# Editing a minibinder against a pseudouridine synthase domain

The target is a pseudouridine synthase RsuA/RluA-like domain-containing protein from Gammaproteobacteria, and the starting design is a 70-residue helical minibinder.

Target sequence: MPPAGKHYVALLQGVLAGGARTVDAPLLRRETGERRVVVDAAGKPAQTHFTPRRRFRDATLTDVRLGTGRTHQVRVHAAYLGHPLAGDERYGDPKATGAWKQRGLTRLFLHAARLSFPHPATGQTVDVESPLPKDLARVLESLDA

Starting design: SDAALDRLAEEFIKKPPKGPGPLLYILVKRLDAKVRKAKSPKDKAAARKNRRLTIRGFGRVALANDGPNI

The two are predicted to dock like this:
């Protein structure tokens, strides 16, 4: 039976060196009102797979697969790696916000690109893909220049 | 529940949310085309059943855990 899967495309700040990385770190939502999520041993299990697709000078287009689906999981795990998502105003680098906005990035660079799952009756894999939205694609084009 | 998933899927079709909404929209368009292309009433009924089941399968995976807030 083929495994179900949720695939995202993200732009990580900085160069994610090497091959695929798995972040297996528990996530805890703090009770203090802002709903900030942190890596903490007392948190719920969380697992995110990062695979670099294309490296730019100061960013890495990355394929992201989820082992779990916790609140803010990709955002917090990316920051935990030292490579926060481009456009992330909560967990990202505040010094980078202006530069990303100048490149046309006005939202978090995180896109639900593909989902695959077994058909409930036949067991055959159903696979659907969504292309990168044009606003995000234009940001990537700016990195090529 | 299955009935809740069906209702949610109909809402996604009408006004897809951020996150997996574009994927669901694309999947539904593909499934709708299969219903339109089916020639006989029996084949149309089978295509509609397949559409319903496929959307349920999508929902179970896409909305697992915290779904769109990852």
């Amino acid at each position: 039976m083929p495994p179900a899967g949720k695939h995202y495309v993200a732009l990580l700040q900085g160069v994610l060196a090497g091959g695929a990385r798995t972040v297996d770190a528990p996530l805890l939502r703090r009770e203090t009102g802002e709903r900030r999520v942190v890596v903490d041993a007392a948190g719920k299990p969380a697992q995110t797979h990062f695979t670099p697709r294309r490296r730019f000078r100061d960013a890495t287009l990355t394929d992201v697969r989820l082992g779990t689906g916790r609140t803010h999981q990709v955002r917090v795990h990316a920051a935990y790696l030292g490579h926060p998502l481009a456009g992330d105003e909560r967990y990202g680098d505040p010094k980078a916000t202006g530069a990303w906005k100048q490149r046309g990035l006005t939202r978090l660079f995180l896109h639900a690109a593909r989902l695959s799952f077994p058909h409930p009756a036949t067991g055959q894999t159903v696979d659907v893909e969504s292309p990168l939205p044009k606003d995000l694609a234009r940001v990537l084009e700016s990195l090529d220049a | 529940s299955d009935a809740a998933l069906d209702r949610l899927a109909e809402e996604f079709i009408k006004k897809p949310p951020k996150g997996p909404g574009p994927l669901l929209y694309i999947l539904v368009k593909r499934l709708d085309a299969k219903v339109r292309k089916a020639k006989s009433p029996k084949d149309k009924a089978a295509a509609r059943k397949n559409r319903r089941l496929t959307i349920r399968g999508f929902g179970r995976v896409a909305l697992a855990n915290d779904g769109p807030n990852i």

The binder's second and third helices lie against the target's strands around Ala112 to Phe117 and Val126 to Ser130. Its tail reaches the target's loop from Gly69 to His72. Every structure and binding outcome here comes from computation, with nothing measured.

Each variant is made from and compared with the reference, the best design so far, which is initially the starting design.

## 1. Do L23F, R30K and N65Q reduce affinity?

The binder's Leu23 nestles among the target's Ala112 to Leu115 and Val128 to Ser130. Its Arg30 and Asn65 hydrogen-bond to the target backbone at Asp127 and Gly69, respectively.

Prediction: Yes, sharply. No reliable pose emerges. Phenylalanine may crowd Leu23's site, but any of the three edits could be responsible.

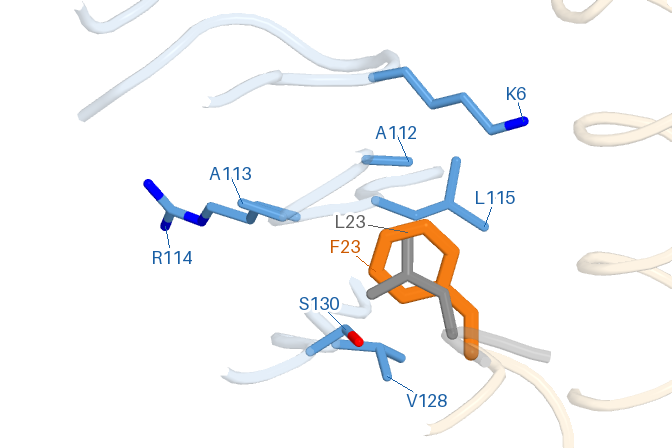
L23F near the target's Ala112 to Leu115, with the old side chain gray, the new one orange and target residues blue. Each close-up shows one of several predicted models, with close polar atoms joined by dashes; only those that persist from model to model count as bonds in the text.

## 2. Is binding lost with A62M and D66E?

The binder's Ala62 grazes the target's Lys6 and Leu115. Its Asp66 hydrogen-bonds to the target's Gly69 and Thr71 and rests against Arg70.

Prediction: Yes, binding declines steeply, and the binder's placement becomes uncertain. Both side chains grow, and either might fit poorly.

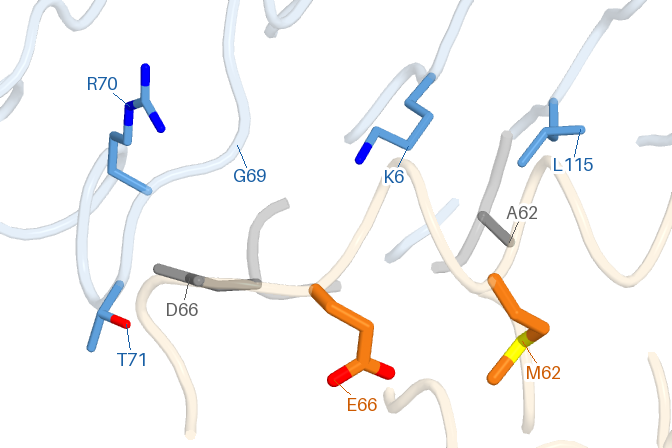
A62M and D66E overlaid on the reference pose, near the target's Lys6, Thr71 and Leu115.

## 3. Do F58P and D66L strengthen or weaken binding?

The binder's Phe58 covers the target's Leu115, Phe117 and Val128, while its Asp66 holds the Gly69 loop.

Prediction: They weaken it greatly, leaving no dependable pose. Proline removes an aromatic ring and tends to break helices, though leucine's inability to form side-chain hydrogen bonds may also count.

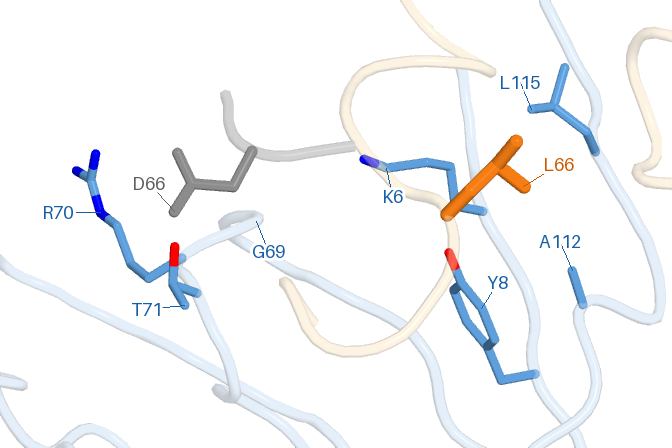
D66L overlaid on the reference pose, beside the target's Gly69 to Thr71.

## 4. Are I26G, N50Y and D66E deleterious to binding?

The binder's Ile26 leans on the target's Val128 and Ser130, Asn50 hydrogen-bonds to the target's His119, and Asp66 again meets the Gly69 loop.

Prediction: Yes, severely. The complex cannot be modelled with confidence. Glycine gives up packing and favors helices poorly, but its effect is entangled with the other edits.

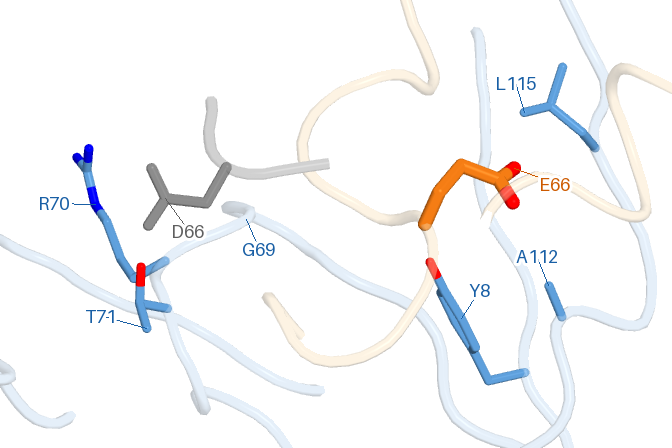
D66E overlaid on the reference pose, near the target's Arg70 and Thr71.

## 5. What does R30S do to affinity?

The binder's Arg30 reaches from the second helix to the backbone of the target's Asp127.

Prediction: It lowers affinity drastically, with no trustworthy pose. This single edit shows that the position matters to the model. Serine is probably too short to make arginine's hydrogen bond.

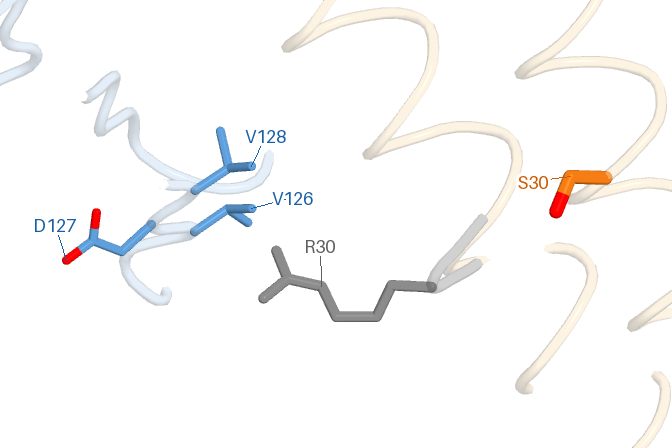
R30S overlaid on the reference pose, opposite the target's Val126 to Val128.

## 6. Do G57L and N65S reduce affinity?

The binder's Gly57 only brushes the target's Phe117 and Pro120, and its Asn65 bonds to the target's Gly69.

Prediction: Yes, by a wide margin, and the pose is unresolved. Leucine may need room that glycine never did, although serine's contribution is unknown.

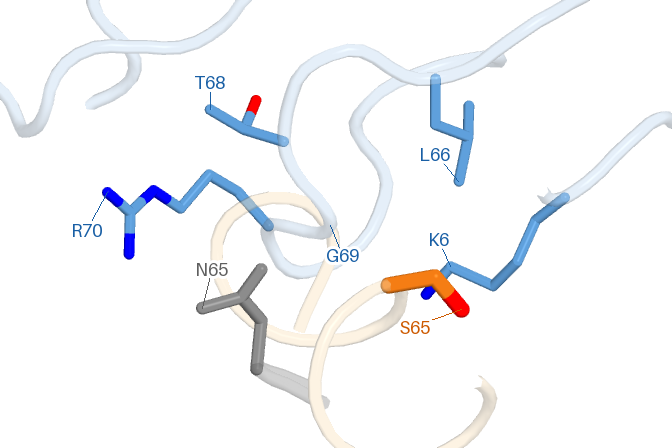
N65S overlaid on the reference pose, near the target's Thr68 to Arg70.

## 7. Is binding lost with L53Y and D66Y?

The binder's Leu53 rests on the target's His119, and its Asp66 on the Gly69 loop.

Prediction: Yes, binding declines. The binder's Tyr53 touches the target's His119 and Ala121. Tyr66 leaves the loop for the target's Lys6, Tyr8, Ala112 and Leu115, and hydrogen-bonds to the Arg114 backbone. These gains apparently fail to offset what the pair disturbs.

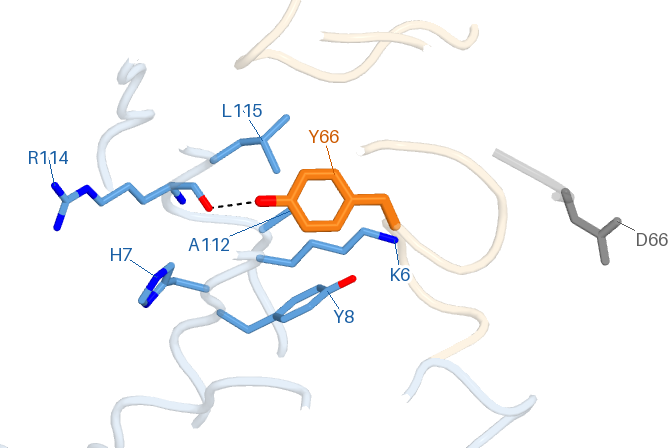
D66Y near the target's Tyr8 and Arg114, with the old binder overlaid on the new pose.

## 8. Do N65F and D66N strengthen or weaken binding?

The binder's Asn65 and Asp66 both hydrogen-bond to the target's Gly69.

Prediction: Neither; binding stays about the same, and the reference stands. The binder's Phe65 settles against the target's Lys6 to Tyr8, Ala112 and Leu115, while Asn66 makes no lasting contact. Aromatic packing may compensate for the lost loop bonds.

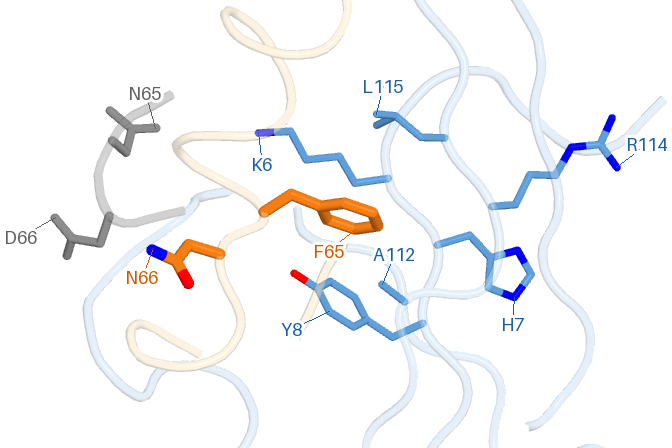
N65F and D66N near the target's Tyr8 and Leu115, with the old binder overlaid on the new pose.

## 9. Is L23K deleterious to binding?

The binder's Leu23 sits between two target strands, touching Ala112, Leu115, Val128 and their neighbors.

Prediction: Yes, strongly. No convincing pose remains. Partly burying a charge in this largely nonpolar site is the likely cost.

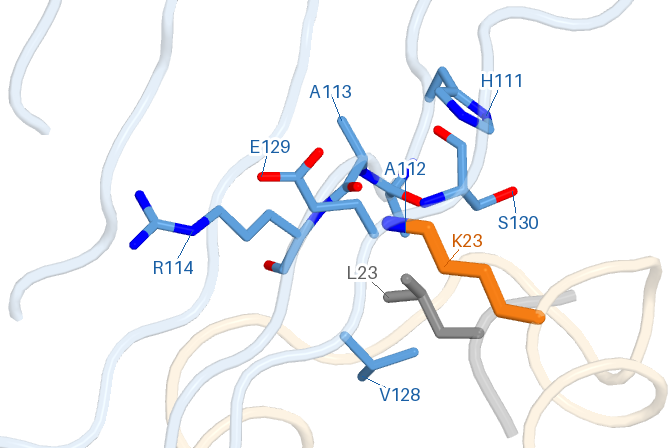
L23K overlaid on the reference pose, among the target's Ala112 to Arg114 and Val128 to Ser130.

## 10. What do L23M and A62K do to affinity?

The binder's Leu23 occupies that same site, and its Ala62 lightly contacts the target's Lys6 and Leu115.

Prediction: They lower it. The binder's Met23 keeps leucine's partners except Glu129, and Lys62 just skims the target's Lys6. The binder's Leu27 also loses the target's Phe117, and Asn65 loses Gly69. Looser packing or repulsion between the lysines could be responsible.

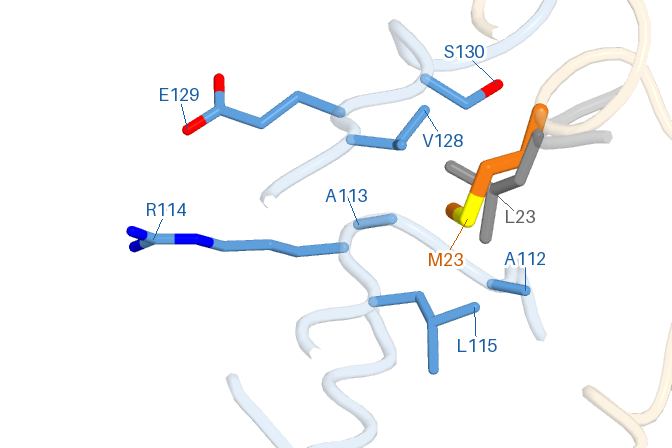
L23M against the target's Ala112 to Leu115 and Val128 to Ser130.

## 11. Does V61A reduce affinity?

The binder's Val61 lies on the target's Leu115 and Phe117.

Prediction: Yes, heavily, and no firm pose is found. Alanine suits helices well, so lost hydrophobic packing is the more plausible cause.

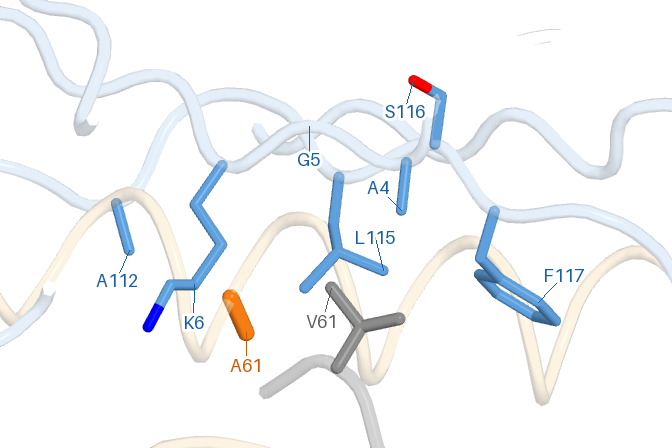
V61A overlaid on the reference pose, by the target's Leu115 and Phe117.

## 12. Is binding lost with N50D and N65A?

The binder's Asn50 hydrogen-bonds to the target's His119, and its Asn65 to the target's Gly69.

Prediction: No, binding improves, and this variant becomes the reference. The binder's Asp50 keeps the His119 bond, perhaps as a better acceptor, while Ala65 has no persistent contact. The binder's Pro20 gains the target's Pro131, and Asp66 sheds several loop contacts. Neither edit can take the credit from this comparison.

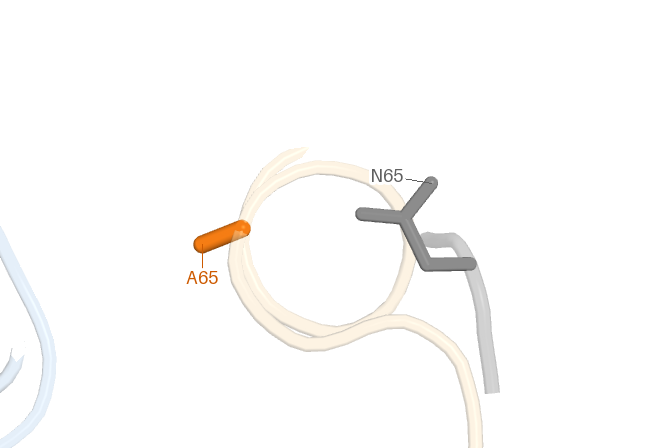
N65A, with the old binder overlaid on the new pose and no target residue close enough to draw.

## 13. Does A65N strengthen or weaken binding?

The binder's Ala65 has no regular partner on the target. This edit restores asparagine while keeping Asp50.

Prediction: It weakens binding. Asn65 finds no stable partner either. Alanine is therefore preferred in this background, for reasons the contacts don't reveal.

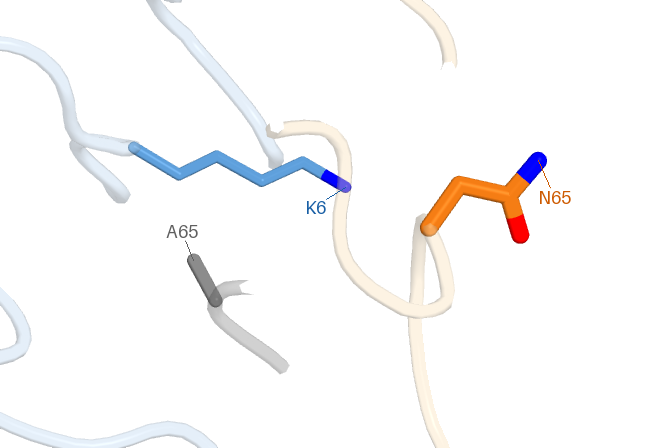
A65N near the target's Lys6, with the old binder overlaid on the new pose.

## 14. Are K14R, P20F and A65N deleterious to binding?

The binder's Pro20 touches the target's Pro131, while its Lys14 and Ala65 make no sustained contact.

Prediction: No, they are advantageous, and all three enter the reference. The binder's Phe20 packs against the target's Lys6 and Ala112, and Arg14 stays off the interface. Asn65 bonds to the target's Gly69 again, and Asp66 gains a salt bridge to the target's Lys44, though the binder's Gly21 and Ile70 lose contacts.

Since A65N alone is unfavorable, the gain seems to depend on one or both of the other edits. Phe20's packing is plausible as the cause, but is never tested separately.

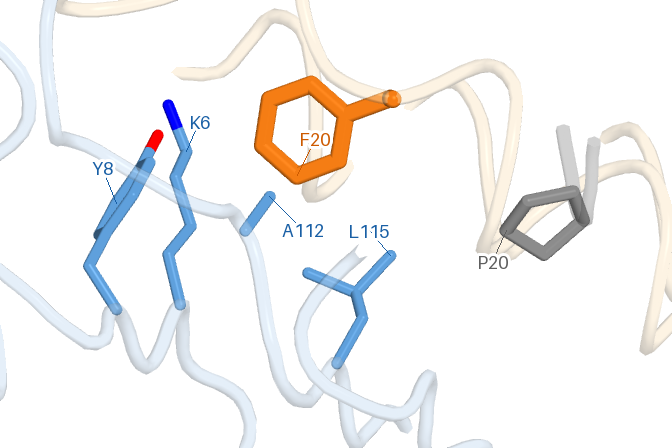
P20F by the target's Lys6 and Ala112, with the old binder overlaid on the new pose.

## 15. What do F58Y and D66S do to affinity?

The binder's Phe58 contacts the target's Leu115, Phe117 and Val128. Its Asp66 pairs with the target's Lys44 and lies along Gly69 to Thr71.

Prediction: They lower it greatly. The binder's Tyr58 keeps Leu115 and Phe117 but loses Val128, and Ser66 hardly reaches the target's Lys6 and Gly69. The lost salt bridge, a hydroxyl on a nonpolar patch, or both may explain the drop.

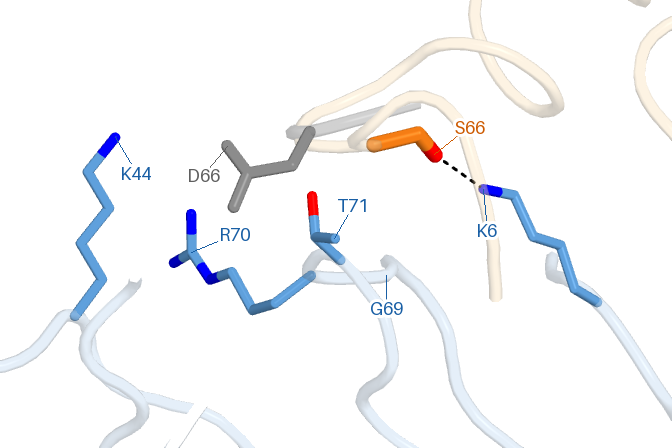
D66S near the target's Lys44 and Gly69 to Thr71.

## 16. Does T54H reduce affinity?

The binder's Thr54 sits against the target's Phe117 and Val126 and hydrogen-bonds to His119.

Prediction: No, it raises affinity, and the edit is kept. The binder's His54 packs against the target's His119 and Val126, giving up the hydrogen bond and Phe117. Elsewhere, the binder's Leu27, Leu53 and Asn69 gain the target's Val128, Pro120 and Lys6, respectively, while Phe58 loses Val128. The ring may fit this edge of the site better than threonine.

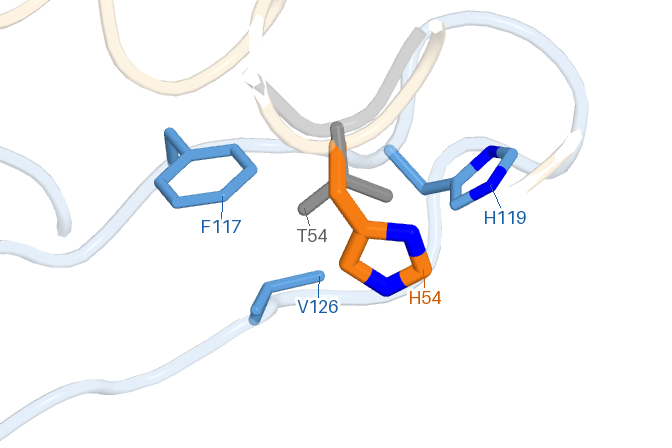
T54H beside the target's Phe117, His119 and Val126.

## What this target wants

The best design is variant 16, which differs from the start by K14R, P20F, N50D and T54H. It is predicted to bind far better, with a confidently modelled interface.

Final design: SDAALDRLAEEFIRKPPKGFGPLLYILVKRLDAKVRKAKSPKDKAAARKDRRLHIRGFGRVALANDGPNI

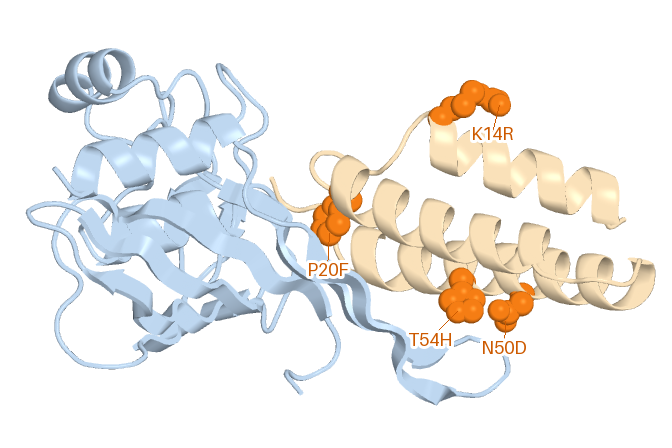
The final complex, with the target pale blue, the binder pale orange and side chains that differ from the start as orange spheres.

The predictions favor a hydrophobic face against the target's strands, built from the binder's Leu23, Ile26, Leu27, Phe58 and Val61. Around it, they favor a long hydrogen-bond donor, Arg30, reaching the target's Asp127 backbone, and His54 against the target's His119 and Val126. The binder's Phe20 by the target's Ala112 and its Asp50 by His119 also belong to improved designs, though with less direct evidence.

The tail depends more on context. The binder's Asn65 and Asp66 engage the target's Gly69 loop and Lys44 in the final model, yet earlier designs accommodate Ala65, or Phe65 with Asn66.

The clearest things to avoid are lysine at binder position 23 and short side chains at 30 and 61. The predictions also argue against replacing Ile26 or Phe58, or enlarging Gly57 or Ala62, although those edits are only tested in combination with others.